The target is the type II toxin-antitoxin system PemK/MazF family toxin from Neglectibacter timonensis.

Target sequence: MIDVTIQTGDMYWCDLGAGGDSDKIRKMRPVIVVKCEQNSTLAHVVPLTGNPHKPRNLRHITIMGYGLHKPSTTLIEQVCLVEKASLNGRIGSIRGTEELEQILTCLAQYFSPDAA

Starting antibody Fv, with the heavy and light chains each numbered sequentially: VH: QVQLQESGPGLVKPSETLSLTCTVSGGSISSSKVISGWIRQPPGKGLEWIGSIDHRGKTNYNPSLKSRVTISVDTSKNQFSLKMNSMTAADTAVYYCARILFLALSKNGQPTISWVAYWGQGTLVTVSS VL: QSALTQPPSVSGAPGQRVAISCTGSSANINRRVRVHWYQQLPRTAPKLLIYGISLRRSGVPDRFSGSQSGTSASLVITGLQPEDEADYFCQSDDRNSNALVFGTGTKVTVL

Every structure and outcome here comes from a model's prediction, and none from an experiment.

## Candidate 1: light Y51K

Light Y51, a framework residue, rests against E101 on a target helix. Does predicted binding go down after Y51K?

Yes, it drops sharply, and the starting design remains the current lead. The model cannot place this variant reliably, so its contacts are unknown. Lysine could in principle pair with glutamate, but a flexible chain is probably a poor substitute for the flat tyrosine ring.

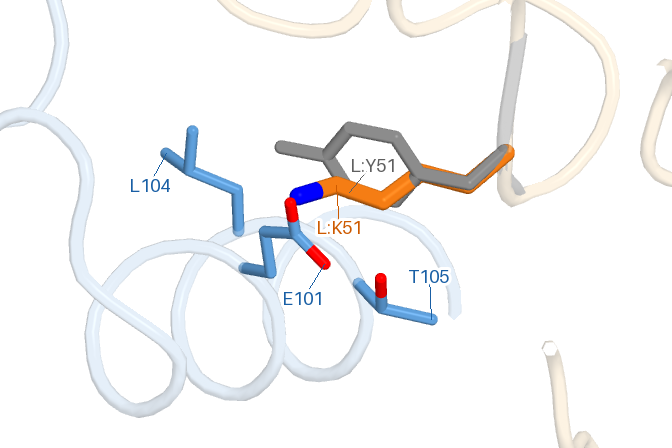
Light Y51K is laid onto the earlier design's pose, with the old side chain in gray, the new one in orange, and target E101, L104 and T105 in blue. Throughout, dashed lines are the polar contacts of just the one model drawn; the text goes by what most predictions agree on, which may be fewer bonds.

## Candidate 2: light Y51W

Tryptophan offers a different ring in place of the tyrosine that touches target E101. Would the antibody be expected to bind better or worse after light Y51W?

Much worse, apparently, so the lead stands. Again no dependable pose emerges. Being aromatic seems insufficient here: tryptophan is bulkier and lacks the hydroxyl, and either difference could matter.

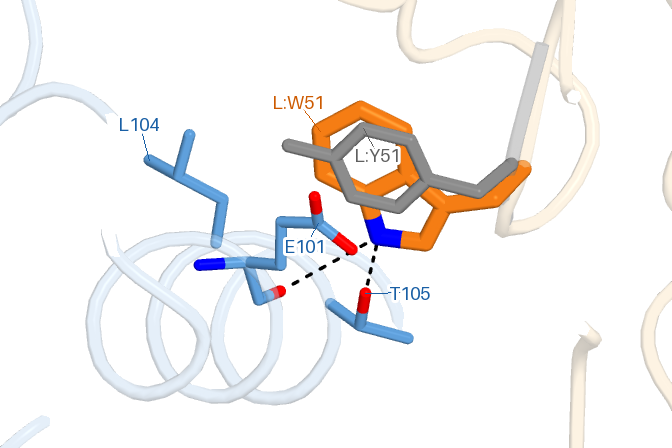
Light Y51W is shown with target E101, L104 and T105.

## Candidate 3: light R31L

Light R31, in CDR-L1, touches A115 near the end of the target chain. Between R31L and the current lead, which is predicted to bind more strongly?

Neither; they look equivalent, and the mutation is not kept. Leucine still meets target A115 and also reaches P113. Both are nonpolar, which may be why the arginine's charge is dispensable, but the added contact brings no evident gain.

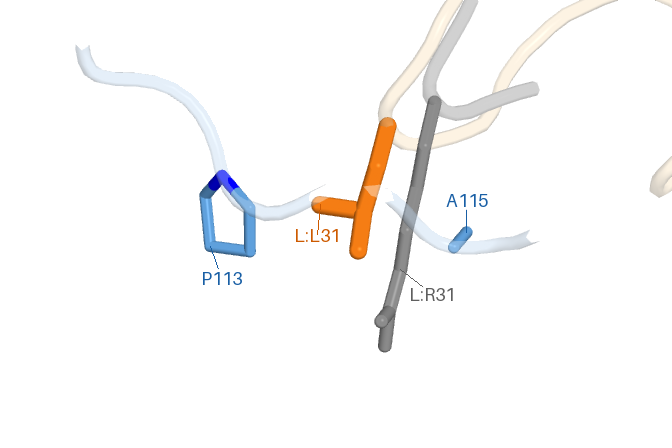
Light R31L is shown with target P113 and A115.

## Candidate 4: light Y51R

Arginine can both stack like a ring and pair with an acid such as target E101, which light Y51 lies against. Would you expect Y51R to help the antibody engage the target?

No, it should hinder engagement severely, and tyrosine stays. The model finds no convincing placement. With lysine, tryptophan and arginine all faring badly, the likely requirement is tyrosine's particular size and shape.

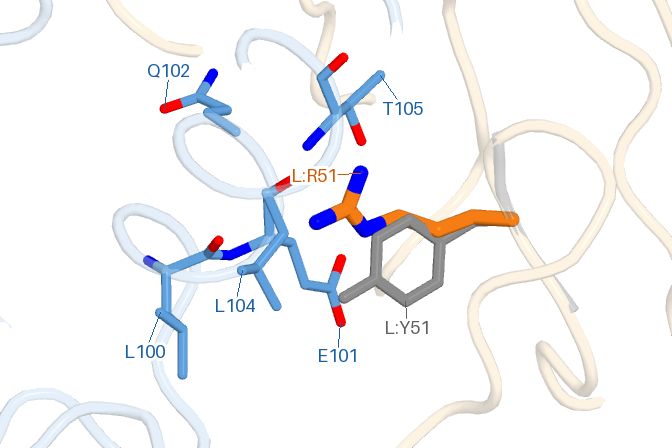
Light Y51R is laid onto the earlier design's pose beside target L100, E101, Q102, L104 and T105.

## Candidate 5: heavy R99D

Heavy R99, in CDR-H3, lies against target E98 and forms a salt bridge with it. Does modelled binding fall after R99D?

Yes, it falls steeply, and the lead is unchanged. There is no trustworthy pose to inspect, but the chemistry suggests a reason: aspartate removes the salt bridge and puts a negative charge near an acidic stretch of helix.

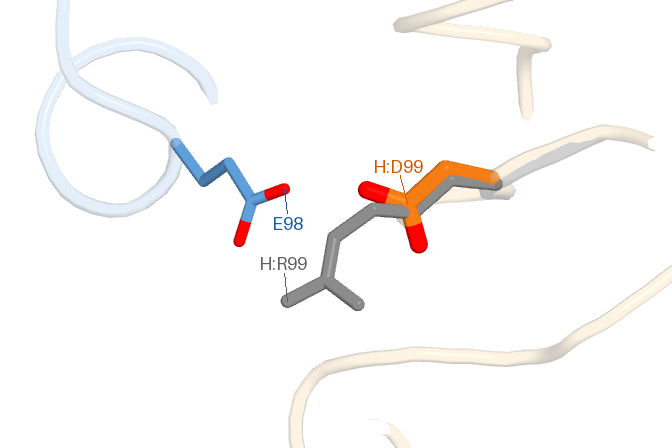
Heavy R99D is laid onto the earlier design's pose beside target E98.

## Candidate 6: heavy L103G

Heavy L103, in CDR-H3, sits against T105, C106 and Q109 of the target helix. Is binding predicted to be better or worse after L103G removes its side chain?

Better, and this candidate becomes the current lead. Glycine only grazes target L58, T105, C106 and Q109, and heavy L101 loses its contact with target E101. Lost contacts do not explain a gain; perhaps leucine crowds the site, or glycine lets the loop bend into a more suitable shape.

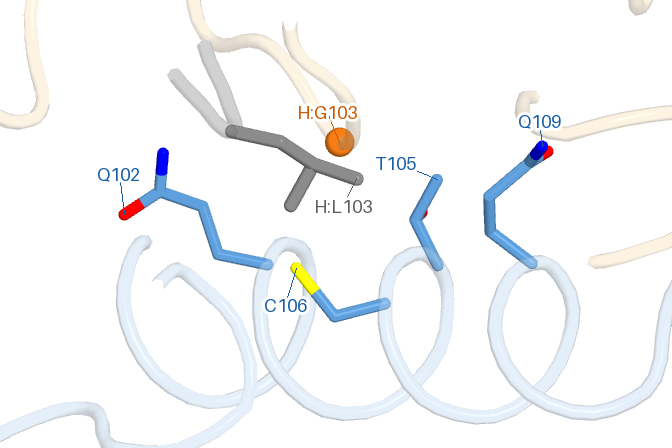
Heavy L103G is shown with target Q102, T105, C106 and Q109.

## Candidate 7: heavy S106D

Heavy S106, also in CDR-H3, makes no lasting contact with the target. Which ranks higher in predicted binding, S106D or the current lead?

The variant appears stronger, so the lead now carries heavy L103G + S106D. The aspartate has no consistent target partner either. Elsewhere, heavy K33 in CDR-H1 gives up a backbone hydrogen bond with target Q102 and gains a salt bridge to target E99. The benefit is presumably indirect, perhaps through the way the loop settles.

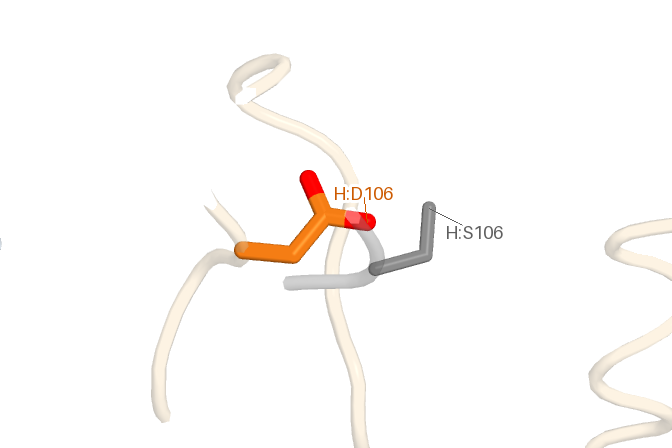
Heavy S106D is shown alone, since no target residue is close enough to draw.

## Candidate 8: heavy G103L

In the current lead, heavy G103 forms a backbone hydrogen bond with R59 in a target loop. Would you expect G103L, which restores the original leucine, to help engagement?

No, it should hinder it greatly, and glycine stays. Leucine returns to target T105, C106 and Q109, and a few other earlier contacts reappear. However, heavy positions 102 and 103 both lose their backbone bonds to R59, and heavy K33 loses its bonds to target E99 and the T62 backbone. The side chain seems to gain packing at the expense of a better polar arrangement.

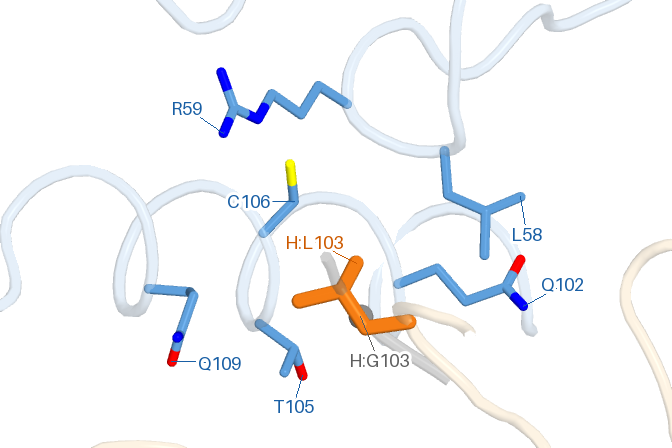
Heavy G103L is shown with target L58, R59, Q102, T105, C106 and Q109.

## Candidate 9: light R32L

Light R32, in CDR-L1, lies against D114 in the target's tail. Does computed binding go down after R32L?

Yes, it goes down, so arginine is retained. Leucine still touches D114, and heavy K33 regains its backbone bond with target Q102. A positive side chain probably suits the neighboring aspartate better than a nonpolar one, even without a defined salt bridge.

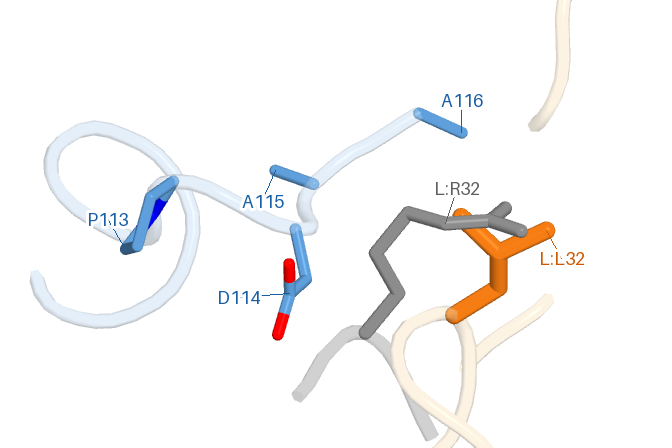
Light R32L is shown with target P113, D114, A115 and A116.

## Candidate 10: heavy G103T

Threonine is a small, polar replacement for heavy G103, whose backbone bonds to target R59. Should the antibody bind better or worse after G103T?

Far worse, by the prediction, and the lead holds. Threonine keeps that bond and touches target Q102, T105 and C106. Yet heavy F102 loses its own bond to R59, while heavy K33 trades target T62 and E99 for Q102. Even a modest side chain appears to disturb the neighbors.

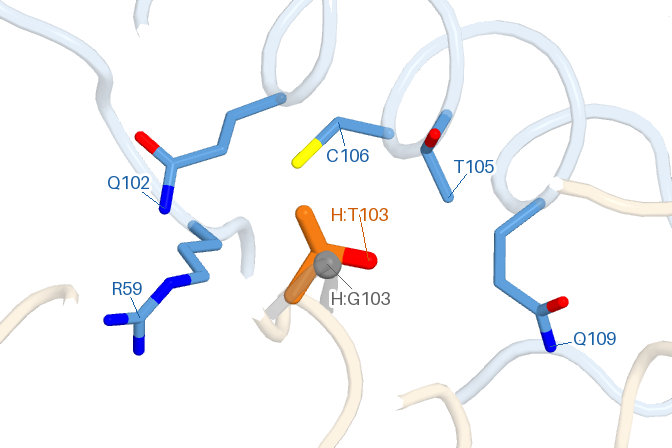
Heavy G103T is shown with target R59, Q102, T105, C106 and Q109.

## Candidate 11: heavy G103M

Methionine puts a flexible, unbranched side chain on the same glycine, next to target R59. Which is expected to bind more strongly, heavy G103M or the current lead?

The lead, by a wide margin, so it stays. Methionine settles against target T105 and C106 without the R59 bond. Heavy F102 shifts from target R59 to L58, and the salt bridge from heavy K33 to target E99 disappears. Leucine, threonine and methionine all cost that bridge and the F102 bond to R59, suggesting that this loop sits best with no side chain at 103.

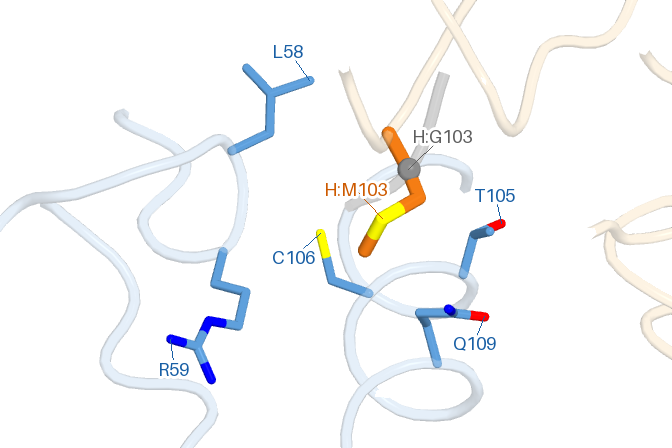
Heavy G103M is shown with target L58, R59, T105, C106 and Q109.

## Candidate 12: heavy F102Y

Heavy F102, in CDR-H3, rests on target R59 and makes backbone hydrogen bonds with R59 and Q102. Would you expect the added hydroxyl of F102Y to help engagement?

No, it should hinder it, and the mutation is dropped. Tyrosine keeps the Q102 bond but leaves R59 for target L58, and heavy K33 loses its bridge to target E99. The hydroxyl may be enough to displace the ring from the arginine.

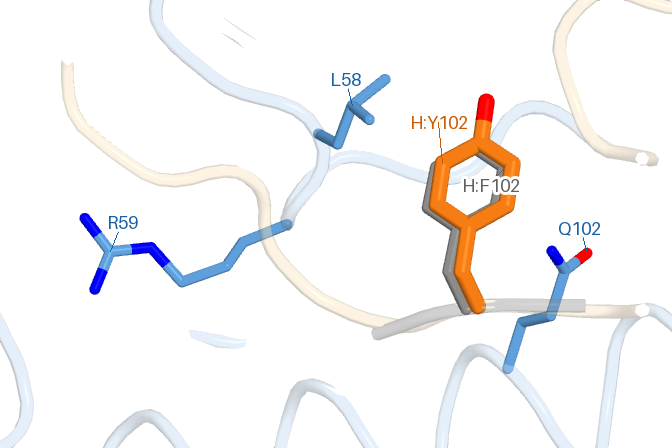
Heavy F102Y is shown with target L58, R59 and Q102.

## Candidate 13: heavy F102R

Here arginine replaces the phenyl ring that lies on target R59. Does predicted binding decline after heavy F102R?

Yes, it declines, and phenylalanine stays. The new residue keeps only the backbone bond with target Q102, and heavy G103 also lets go of R59. Heavy K33 picks up target I61 and Q102 but loses E99. Charge repulsion may contribute, but neutral tyrosine also leaves R59, so the shared cause is more likely the loss of phenylalanine's fit.

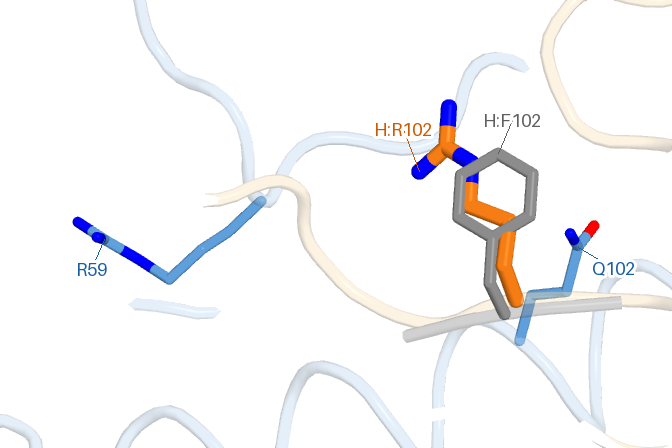
Heavy F102R is shown with target R59 and Q102.

## Candidate 14: heavy L101M

Heavy L101, in CDR-H3, nestles against target E98 and Q102. Would modelled binding be better or worse after L101M?

Worse, apparently, so leucine is kept. Methionine touches the same residues and light R34 gains contact with target A108, but heavy W115 loses its hydrogen bond to target E101. The branched leucine may hold the surrounding side chains in place more effectively.

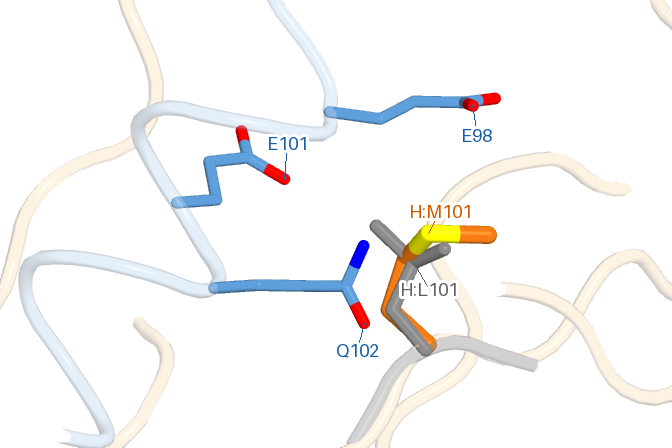
Heavy L101M is shown with target E98, E101 and Q102.

## Candidate 15: light Y51K

Light Y51 still touches target E101 in the lead carrying heavy L103G + S106D. On this background, which is predicted to bind more strongly, Y51K or the current lead?

The lead is far stronger in the model and is retained. As before, the lysine variant cannot be positioned with confidence. The heavy-chain mutations do not seem to lessen the need for this tyrosine.

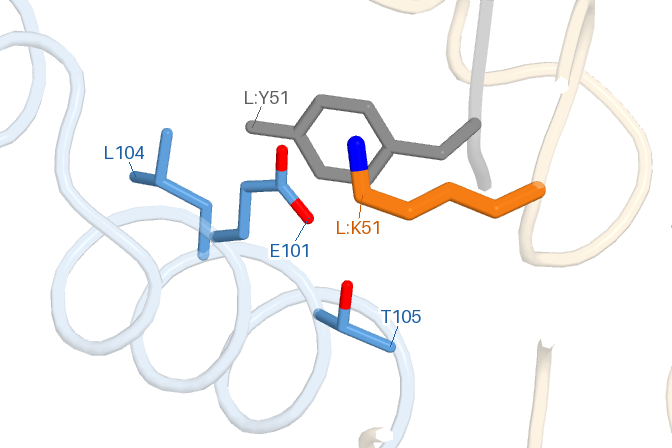
Light Y51K is shown with target E101, L104 and T105.

## Candidate 16: heavy I113V

Heavy I113, in CDR-H3, contacts target Q109. Would you expect I113V, which trims off one carbon, to help engagement?

Yes, it should help, and it joins heavy L103G + S106D in the current lead. Valine keeps Q109 and also meets target T105, one helical turn away. The shorter side chain may let this part of the loop lie more snugly along the helix.

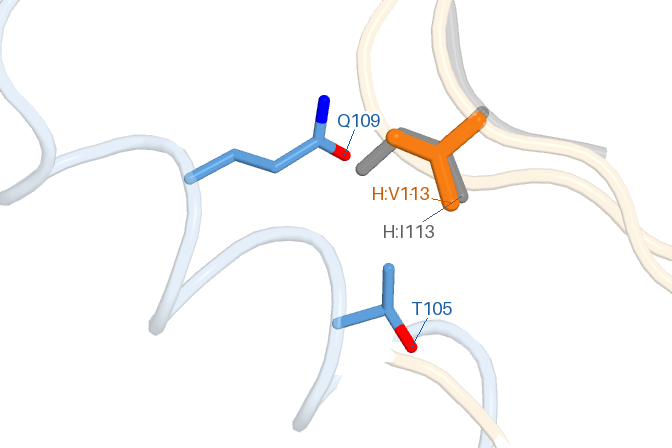
Heavy I113V is shown with target T105 and Q109.

## Candidate 17: heavy G103L

With heavy V113 in place, heavy G103 still bonds to target R59 through its backbone. Does predicted binding go down after G103L on this background?

Yes, heavily, and glycine remains. Leucine again covers target T105, C106 and Q109, and hydrogen bonds to target Q102 and Q109 appear elsewhere. Both backbone bonds to R59 vanish, as do the links from heavy K33 to target T62 and E99. The repeated pattern supports the idea that a side chain here unsettles the loop.

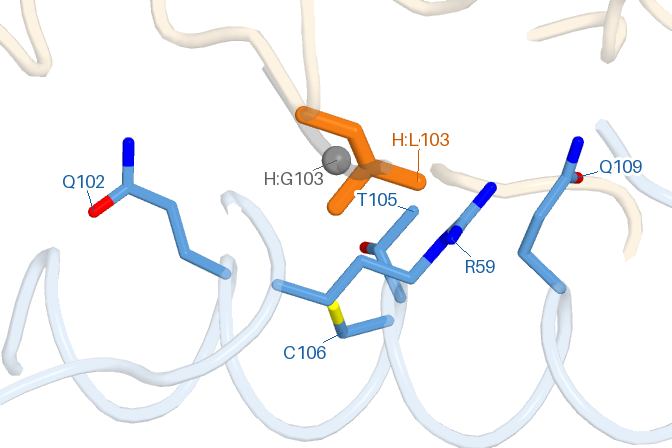
Heavy G103L is shown with target R59, Q102, T105, C106 and Q109.

## What the predictions favor

The best design carries heavy L103G + S106D + I113V, with the light chain unchanged. Its predicted binding is far better than that of the start, although confidence in its modelled interface is only moderate.

Final sequences: VH: QVQLQESGPGLVKPSETLSLTCTVSGGSISSSKVISGWIRQPPGKGLEWIGSIDHRGKTNYNPSLKSRVTISVDTSKNQFSLKMNSMTAADTAVYYCARILFGALDKNGQPTVSWVAYWGQGTLVTVSS VL: QSALTQPPSVSGAPGQRVAISCTGSSANINRRVRVHWYQQLPRTAPKLLIYGISLRRSGVPDRFSGSQSGTSASLVITGLQPEDEADYFCQSDDRNSNALVFGTGTKVTVL

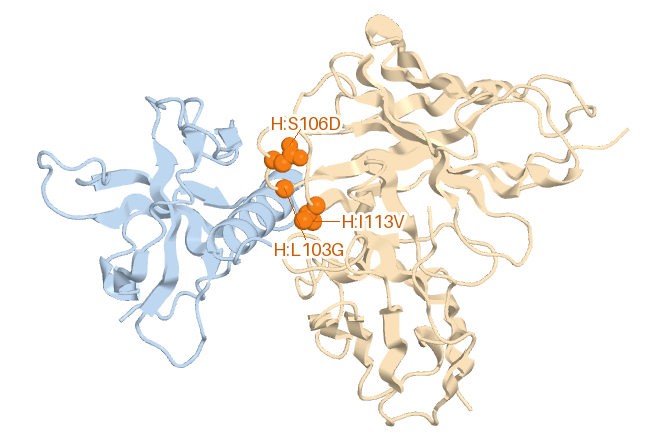
The final complex shows the target in pale blue, the antibody in pale orange, and the side chains that differ from the start as orange spheres.

The modelled interface centers on the target helix from E98 to Q109. Its acidic end is met by positive side chains: heavy R99 pairs with E98, heavy K33 with E99, and light R57 with E101. Heavy Y118, heavy W115, light Y51 and light L55 supply aromatic and nonpolar packing along the helix, while heavy A104, heavy T112 and light R34 hydrogen bond around A108 and Q109. Of these antibody positions, only heavy 99 and light 51 are tested, and both favor their original residues.

In CDR-H3, the predictions favor leucine at 101, phenylalanine at 102 and glycine at 103, the last two bonding through their backbones to target R59. They also prefer valine to isoleucine at heavy 113, and aspartate to serine at heavy 106, where the effect seems indirect. Near the target's tail, light 32 does better with arginine beside D114, while light 31 accepts arginine or leucine.

The changes to avoid, on these predictions, are an acid facing target E98, a charged or bulkier replacement for light Y51, and a side chain at heavy 103, where added packing comes at the cost of the hydrogen bonds and salt bridge around it.